# A nanobody against ketosteroid isomerase

The target is a ketosteroid isomerase from the Bacteroidota/Chlorobiota group, possibly one domain of the full protein. Its site mixes glutamates with hydrophobic side chains across a helical stretch, loops and a C-terminal strand. The chemical problem is to cover the nonpolar surface without stranding charged or polar groups away from water. All structures and binding effects here come from computation, and none has been checked by experiment.

Target sequence: MCIRDRYMTVALGCDFGKMRQMVHQQYSYTGGDGQRREGPEVSTQTAEMYTNAFPDLKFEIKRMHSIGDTVVTEFIAHGTHRGELMGIEPTNRMVSVPVCNITEFRDEKIYSEREYFDNLLLMQQLGVEVGHAHA

Starting nanobody: QVQLQESGGGLVQPGGSLRLSCAASGSTARFYYMGWYRQDPGKGRELVALIYDNGIILYAGSVKGRFTISRDNAKNTVYLEMSSLKPEDTAVYYCNAAHPKGPFITERFWGQGTQVTVSS

Computed backbone of the complex, before any changes:
């Protein structure tokens, strides 16, 4: 089991203490909003947000590629919306969202993660429409 | 200390319009988002609309095209323009606002609610 695969398992098991041990002191995360956030605590805060919103969250790994200190993981995130997510109260709707994660390693620790997924698809699966501010 | 005060609810005929307002007091900081939820009798609370500080807006599918959310940051106030109202829009409408507590964690505030009744 590679370090990336183990990290995903630990995160789904909500072992946040172990997660903190697996990330670099200079860890950074860039997620669905495109904003880079720094600090090892961001790893556990991100996992807590998603596992609170989707307590049955699981990952269906499709592909995993390693090139040097980089691992690219393509997976489907599956869950049922049972907790608050970014201001959206639970809808009890099921989601299945393709995700591409790019993980960089340094000193055998997770140094950075960049996650790409279609936020519009997620919102649509939750029954939420994106609008524009009225003039 | 943050307090949210709704106004603008009332009784209206089907096809009518109402404008809800919610003013926030007790905070000088700009809210990460402000918005509206509603609660049908015998049902859970559901999202109506949210407006974020970066201008992104979310609507429940059931109200998109009929409802318009906006905010006035200088007044710390959020508005909901409701048009083409239907009997199923009858509910207590709650104002909601949030401050950041961390990268993905917010402190959420709720108003006391205002009744909207759509009836002939």
């Amino acid at each position: 089991m590679c370090i990336r695969d183990r990290y995903m398992t630990v995160a789904l098991g909500c072992d946040f203490g172990k997660m903190r041990q697996m990330v670099h002191q200079q860890y950074s995360y860039t997620g669905g909003d495109g904003q880079r956030r720094e600090g090892p605590e961001v790893s556990t805060q991100t996992a807590e947000m998603y596992t609170n919103a989707f307590p049955d969250l699981k990952f269906e790994i499709k592909r995993m590629h390693s090139i040097g200190d980089t691992v690219v993981t393509e997976f489907i995130a599956h869950g049922t919306h049972r907790g608050e997510l970014m201001g959206i109260e639970p809808t009890n709707r099921m989601v299945s969202v393709p995700v591409c994660n790019i993980t960089e390693f340094r000193d055998e620790k997770i140094y950075s993660e960049r996650e790409y997924f279609d936020n519009l698809l997620l919102m649509q699966q939750l029954g939420v429409e994106v609008g524009h501010a009225h003039a | 200390q943050v307090q949210l005060q709704e106004s603008g609810g009332g009784l209206v005929q089907p096809g009518g319009s109402l404008r809800l307002s919610c003013a926030a007091s007790g905070s000088t900081a700009r809210f990460y988002y402000m918005g509206w939820y509603r609660q049908d009798p015998g049902k859970g609370r559901e999202l109506v609309a949210l407006i974020y500080d970066n201008g992104i807006i979310l609507y429940a599918g059931s109200v998109k095209g009929r409802f318009t959310i906006s905010r006035d940051n200088a007044k710390n106030t959020v508005y909901l323009e409701m048009s083409s109202l239907k009997p199923e829009d009858t509910a207590v409408y709650y104002c909601n606002a949030a401050h950041p507590k961390g990268p993905f964690i917010t402190e959420r505030f709720w108003g006391q609610g205002t009744q909207v009744t759509v009836s002939s």

Numbering is sequential along each chain and follows no antibody scheme. Each trial is compared with the parent, the best design up to that point.

## CDR2 and its surroundings

Trial 1 makes the change L58D and ranks far lower. In the parent, the binder's Leu58 lies against the target's Ile88, Met123, Val128 and Val130, whereas the variant cannot be placed reliably. Burying a carboxylate among these hydrophobic side chains is probably too costly.

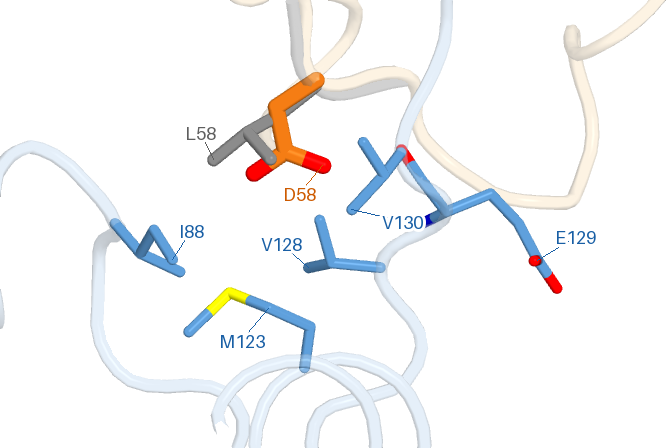
L58D is overlaid on the parent's pose near target Ile88, Met123, Val128 and Val130, with the old side chain gray, the new one orange and target residues blue. The close-ups each come from a single predicted structure, whose polar contacts are dashed; the description keeps to bonds found in a majority of the models.

Trial 2, L50W, is a much poorer predicted binder. The binder's Leu50 rests on the target's Gly87, and with tryptophan the model finds no convincing arrangement. A glycine lets the binder approach the backbone closely, which may leave no room for an indole.

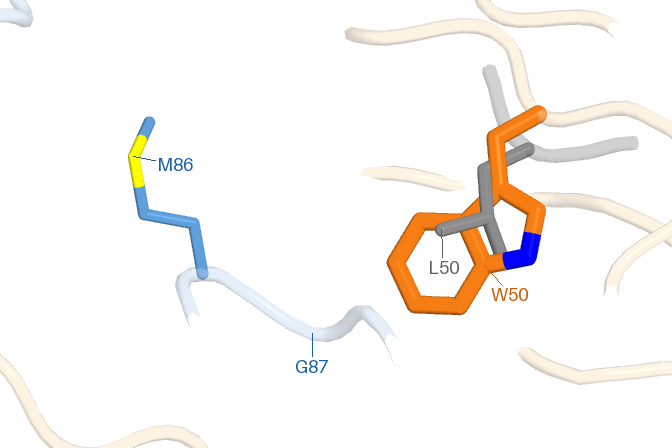
L50W is shown beside target Met86 and Gly87.

With L58F in trial 3, predicted binding is about the same. Phenylalanine touches the same hydrophobic target residues as leucine, suggesting that this patch cares more about nonpolar character than exact shape. Elsewhere, the binder's Gly61 gains a backbone hydrogen bond with target Gly127, while its Pro103 leaves target Arg37. Leucine stays.

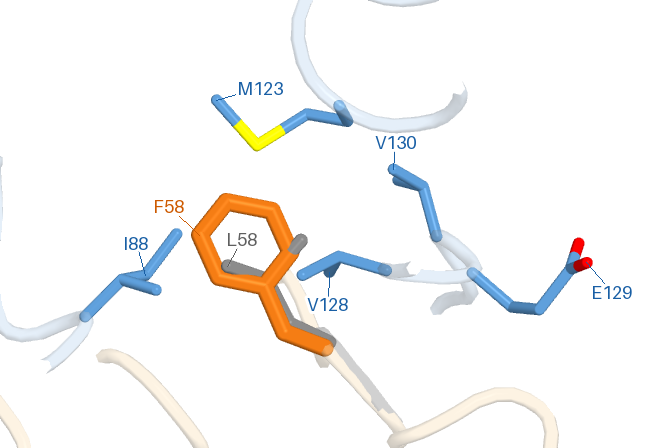
L58F is shown with target Ile88, Met123, Val128 and Val130.

Trial 4 combines Y59H with R108Y, and the model finds it much less likely to bind. In the parent, Tyr59 of CDR2 pairs its backbone with target Glu129 and touches Gly131, while Arg108 of CDR3 lies against target Glu84 and forms a salt bridge with Glu89. The variant has no dependable pose. Removing a positive charge beside those glutamates is a plausible cause, but the changes cannot be separated.

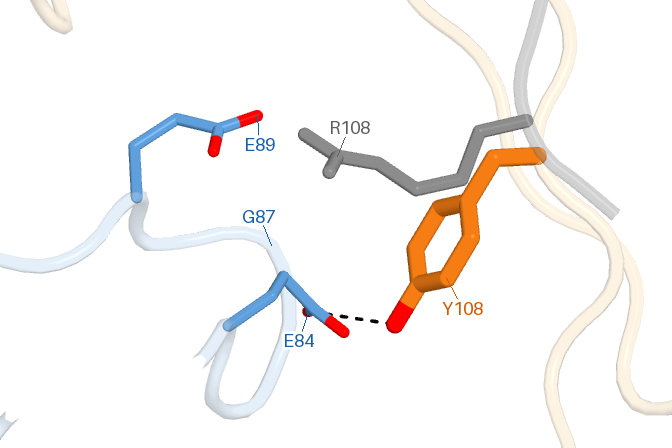
R108Y is shown near target Glu84, Gly87 and Glu89.

Trial 5, Y59G with R108M, also ranks far lower. Again no reliable complex emerges. Methionine keeps much of arginine's length but cannot form the salt bridge, and glycine may loosen the binder strand that meets target Glu129. Either could contribute.

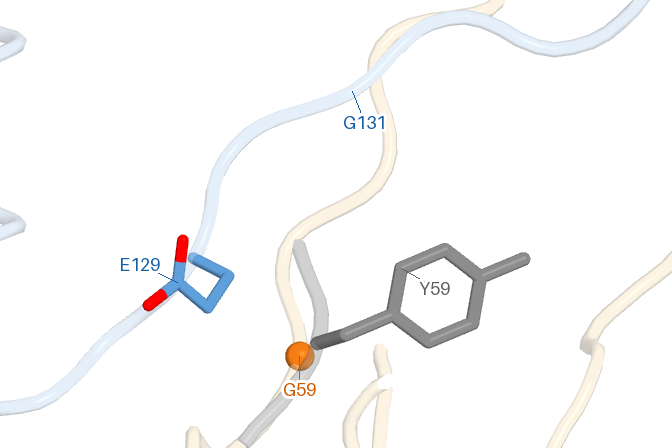
Y59G is shown beside target Glu129 and Gly131.

## CDR3 and the target's helical face

Trial 6 pairs Y59K with P103H and is predicted to bind better. Lys59 keeps the backbone bond to target Glu129 without touching Gly131, so that bond does not require tyrosine. His103 retains proline's contacts with target Arg37 and Gln45, reaches Glu41 and Val42, and hydrogen-bonds to Glu41 and, through its backbone, to Gln45. Smaller shifts follow elsewhere, including a new bond from the binder's Asn54 backbone to target His132 and the loss of Leu58's contact with target Met123.

Histidine offers hydrogen-bond donors that proline lacks, a likely advantage on this polar surface, though neither change is tested alone. Both pass into the new parent.

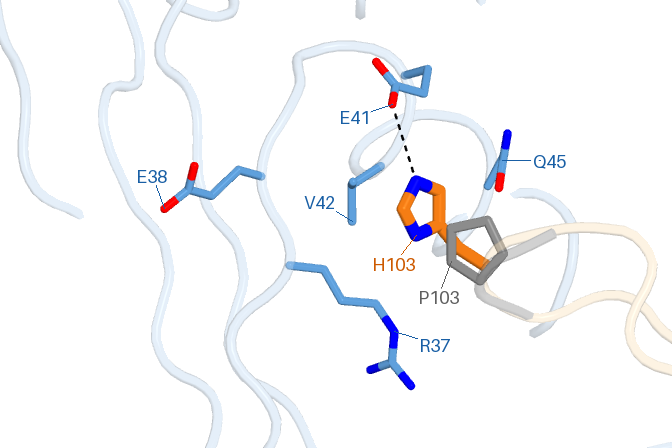
P103H is shown with target Arg37, Glu41, Val42 and Gln45.

The modelled interaction gets stronger with I105R in trial 7. The binder's Ile105 only grazes target Glu48, whereas arginine forms a salt bridge with it, a natural pairing beside an acidic helix. The binder's Tyr37 also shifts, gaining packing on target Gly87 and losing a hydrogen bond to the Glu89 backbone. Arg105 is carried forward.

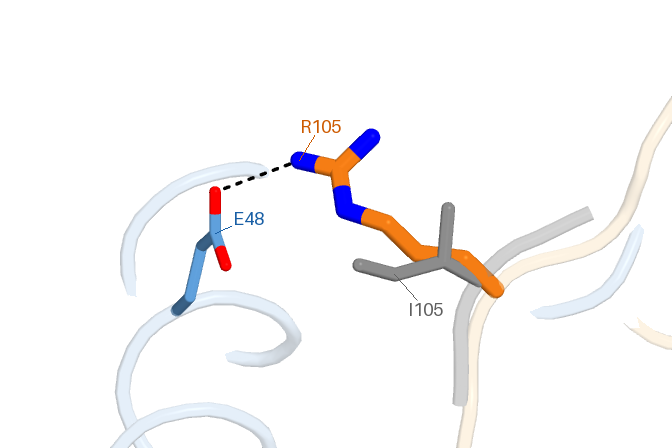
I105R is shown next to target Glu48.

Trial 8, N54K with R105S, ranks about level with the parent. The binder loses both Asn54's backbone bond to target His132 and Arg105's salt bridge with Glu48, and neither replacement keeps a lasting contact. Those interactions appear dispensable, and the parent stands.

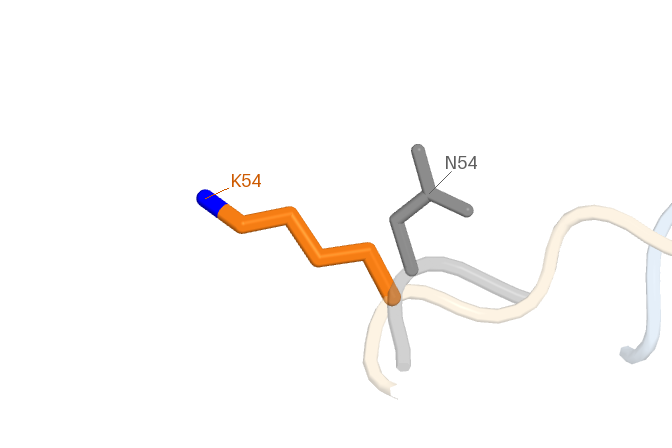
N54K is shown with no target residue close enough to be drawn.

R105N alone, in trial 9, leaves predicted binding essentially unchanged. Asparagine makes no persistent target contact, so the Glu48 salt bridge is unlikely to explain the gain in trial 7. Replacing an exposed isoleucine with something polar may be what matters, which would fit arginine, serine and asparagine alike. Arginine remains.

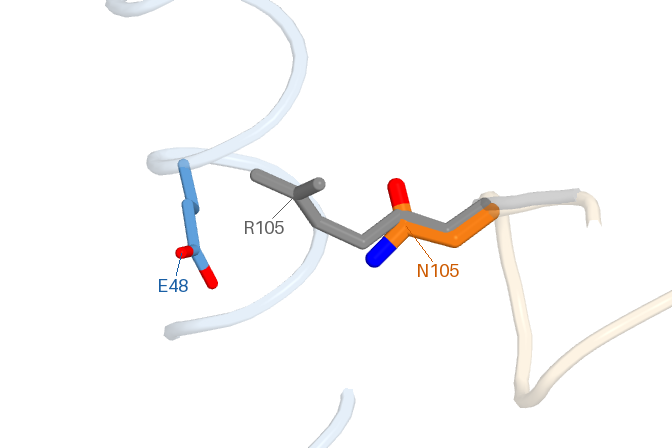
R105N is shown near target Glu48.

Trial 10 introduces G102A and is predicted to bind worse. Glycine and alanine both just brush target Gln45, but the binder's neighbouring His103 loses its hydrogen bond to Glu41, and Tyr37 reverts to its earlier contacts. The added methyl group may restrict a CDR3 conformation that positions the histidine.

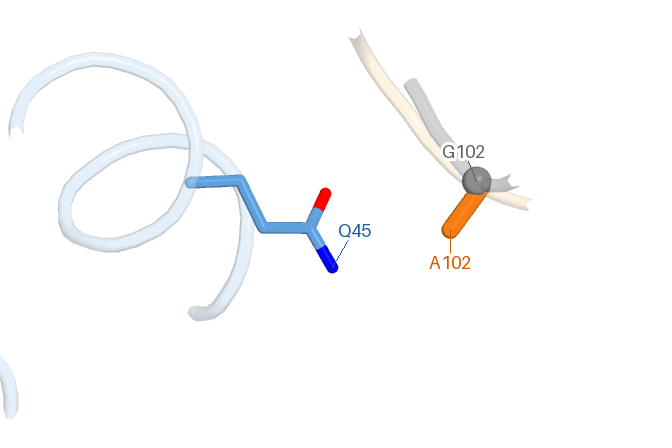
G102A is shown beside target Gln45.

## The strand edge and the target's Gly87 loop

Trial 11, I57V with R108Q, ranks lower. The binder's Val57 keeps the backbone bond to target Gly131 and the contact with Ala133, but no longer packs against Gly131. Neutral Gln108 loses the Glu89 salt bridge and only skims the loop, while His103 loses its hydrogen bonds to the target helix. The missing charge may matter, but the loss cannot be assigned to one change.

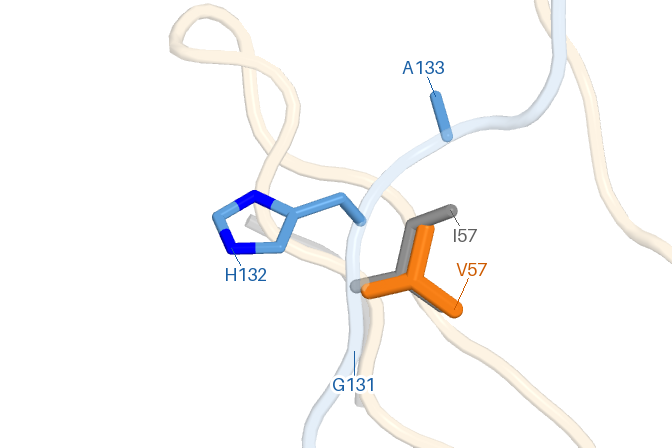
I57V is shown along target Gly131, His132 and Ala133.

Trial 12 brings I57N and K59Q together, with no appreciable difference in predicted binding. Both binder residues preserve their backbone bonds, to target Gly131 and Glu129 respectively. Asn57 still packs on Gly131 but leaves Ala133, while the binder's Ile56 meets target His132 and Leu58 regains Met123. Pairing through the main chain plausibly explains the tolerance for these side chains. The parent is kept.

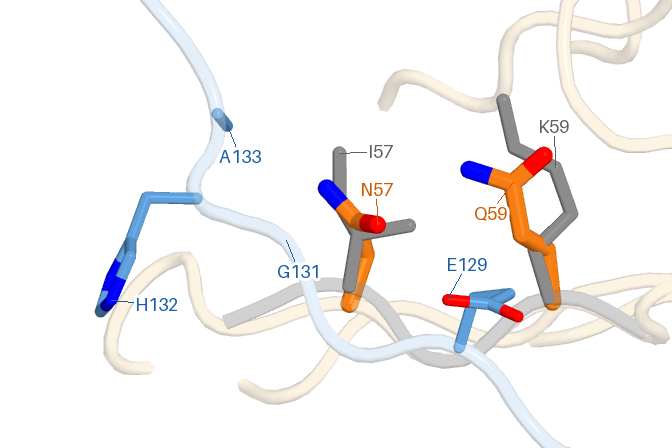
I57N and K59Q are shown along target Glu129, Gly131, His132 and Ala133.

After L50F and I57V in trial 13, the modelled interaction is much weaker. Phe50 still touches target Gly87, but the binder's Tyr37 exchanges its packing there for a bond to the Glu89 backbone. Val57 again keeps its backbone bond while losing packing on target Gly131. These modest shifts do not explain so large a drop. Crowding at position 50 would agree with the tryptophan result, although valine may share the blame.

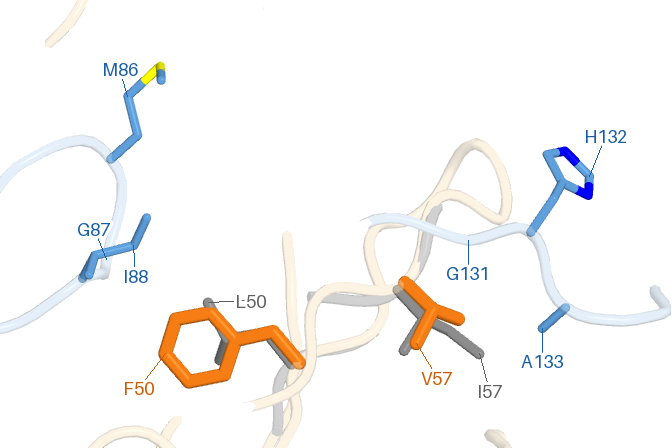
L50F and I57V are shown with target Met86 to Ile88 and Gly131 to Ala133.

## CDR1 and the binder's approach to the loop

Trial 14 changes CDR1 with R30P and Y32H, giving a better predicted binder. Neither position holds a steady target contact before or after, so the contacts offer no explanation. An effect on the shape or rigidity of CDR1 is possible. Both changes join the parent.

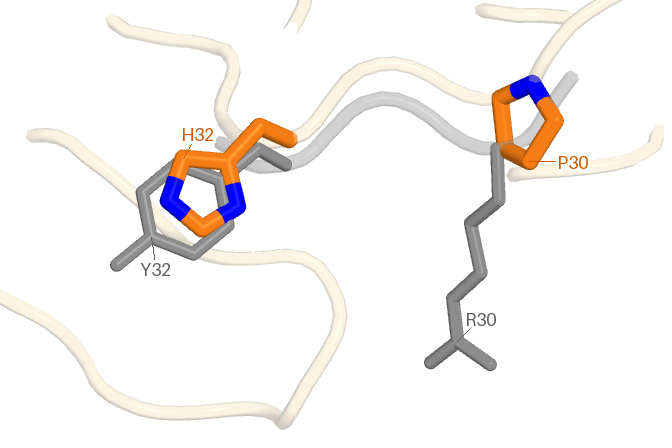
R30P and Y32H are shown with no target residue close enough to be drawn.

In trial 15, Y33W is about as likely to bind as the parent, by the model. Tryptophan keeps tyrosine's contact with target Gly87 and extends to Met86, and the binder's Arg108 adds a salt bridge with target Glu84. There seems to be room for a larger ring here, but the extra contacts bring no clear benefit. Tyrosine is retained.

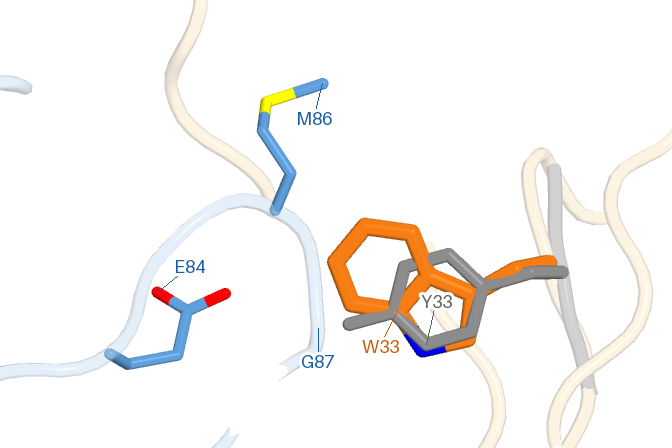
Y33W is shown with target Glu84, Met86 and Gly87.

Trial 16 combines Y52I with R108F and is predicted to bind far worse. Ile52 loses tyrosine's hydrogen bond to the target's Met86 backbone and makes no lasting contact. Phe108 lies against target Glu84 and Gly87 but cannot replace the Glu89 salt bridge. The binder's Tyr37 and Leu50 also stop packing on Gly87. Nonpolar contact seems a poor substitute for polar anchors on this loop, though each change's share is unknown.

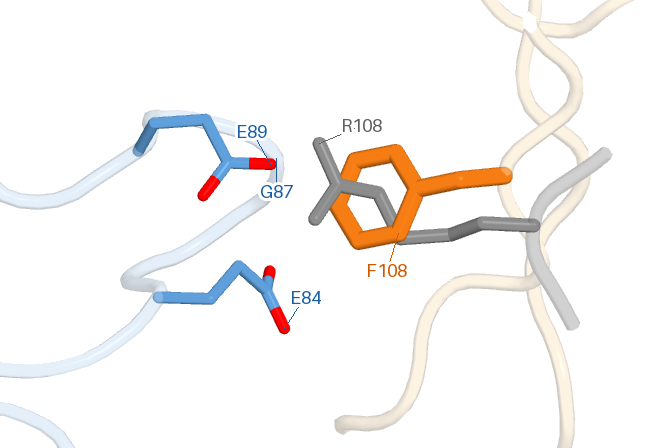
R108F is shown near target Glu84, Gly87 and Glu89.

## The whole interface

The best design comes from trial 14 and carries R30P, Y32H, Y59K, P103H and I105R. It ranks far higher than the starting nanobody, and its interface is modelled with confidence.

Final nanobody: QVQLQESGGGLVQPGGSLRLSCAASGSTAPFHYMGWYRQDPGKGRELVALIYDNGIILKAGSVKGRFTISRDNAKNTVYLEMSSLKPEDTAVYYCNAAHPKGHFRTERFWGQGTQVTVSS

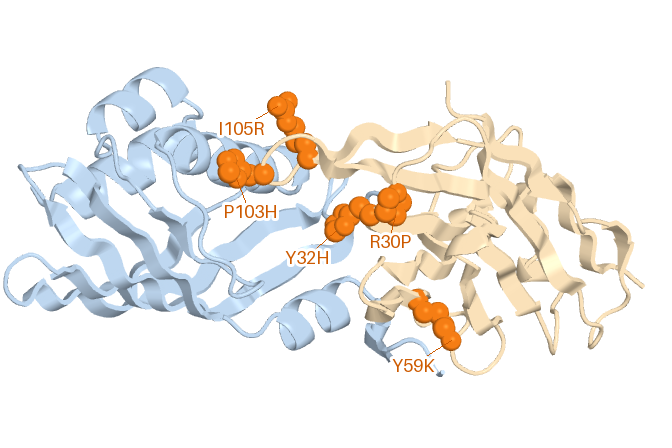
The final complex is shown with the target pale blue, the binder pale orange and side chains that differ from the start as orange spheres.

Along the target's C-terminal strand, the predictions favor backbone pairing from binder positions 57 and 59, with some freedom in their side chains. Between them, position 58 needs a hydrophobic residue, leucine or phenylalanine, against target Ile88, Val128 and Val130. Aspartate there should be avoided, and valine at 57 appears only in poorer predicted binders.

At the target's Gly87 loop, the favored binder has an aromatic residue at 33, leucine rather than a bulky ring at 50, and Tyr37 and Tyr52 hydrogen-bonding to the target backbone. Arg108 complements target Glu84 and Glu89. Every variant without it ranks lower, although each also carries another change.

On the helical face, the predictions favor Gly102 over alanine, followed by His103 bonding to target Glu41 and Gln45. The binder's Phe104, never varied, covers a broad surface including target Tyr29, Val42, Thr46 and Met49. Position 105 appears to suit a polar side chain and needs no salt bridge, which the final model does not retain. Away from the contacts, the predictions favor keeping Pro30 and His32 together in CDR1.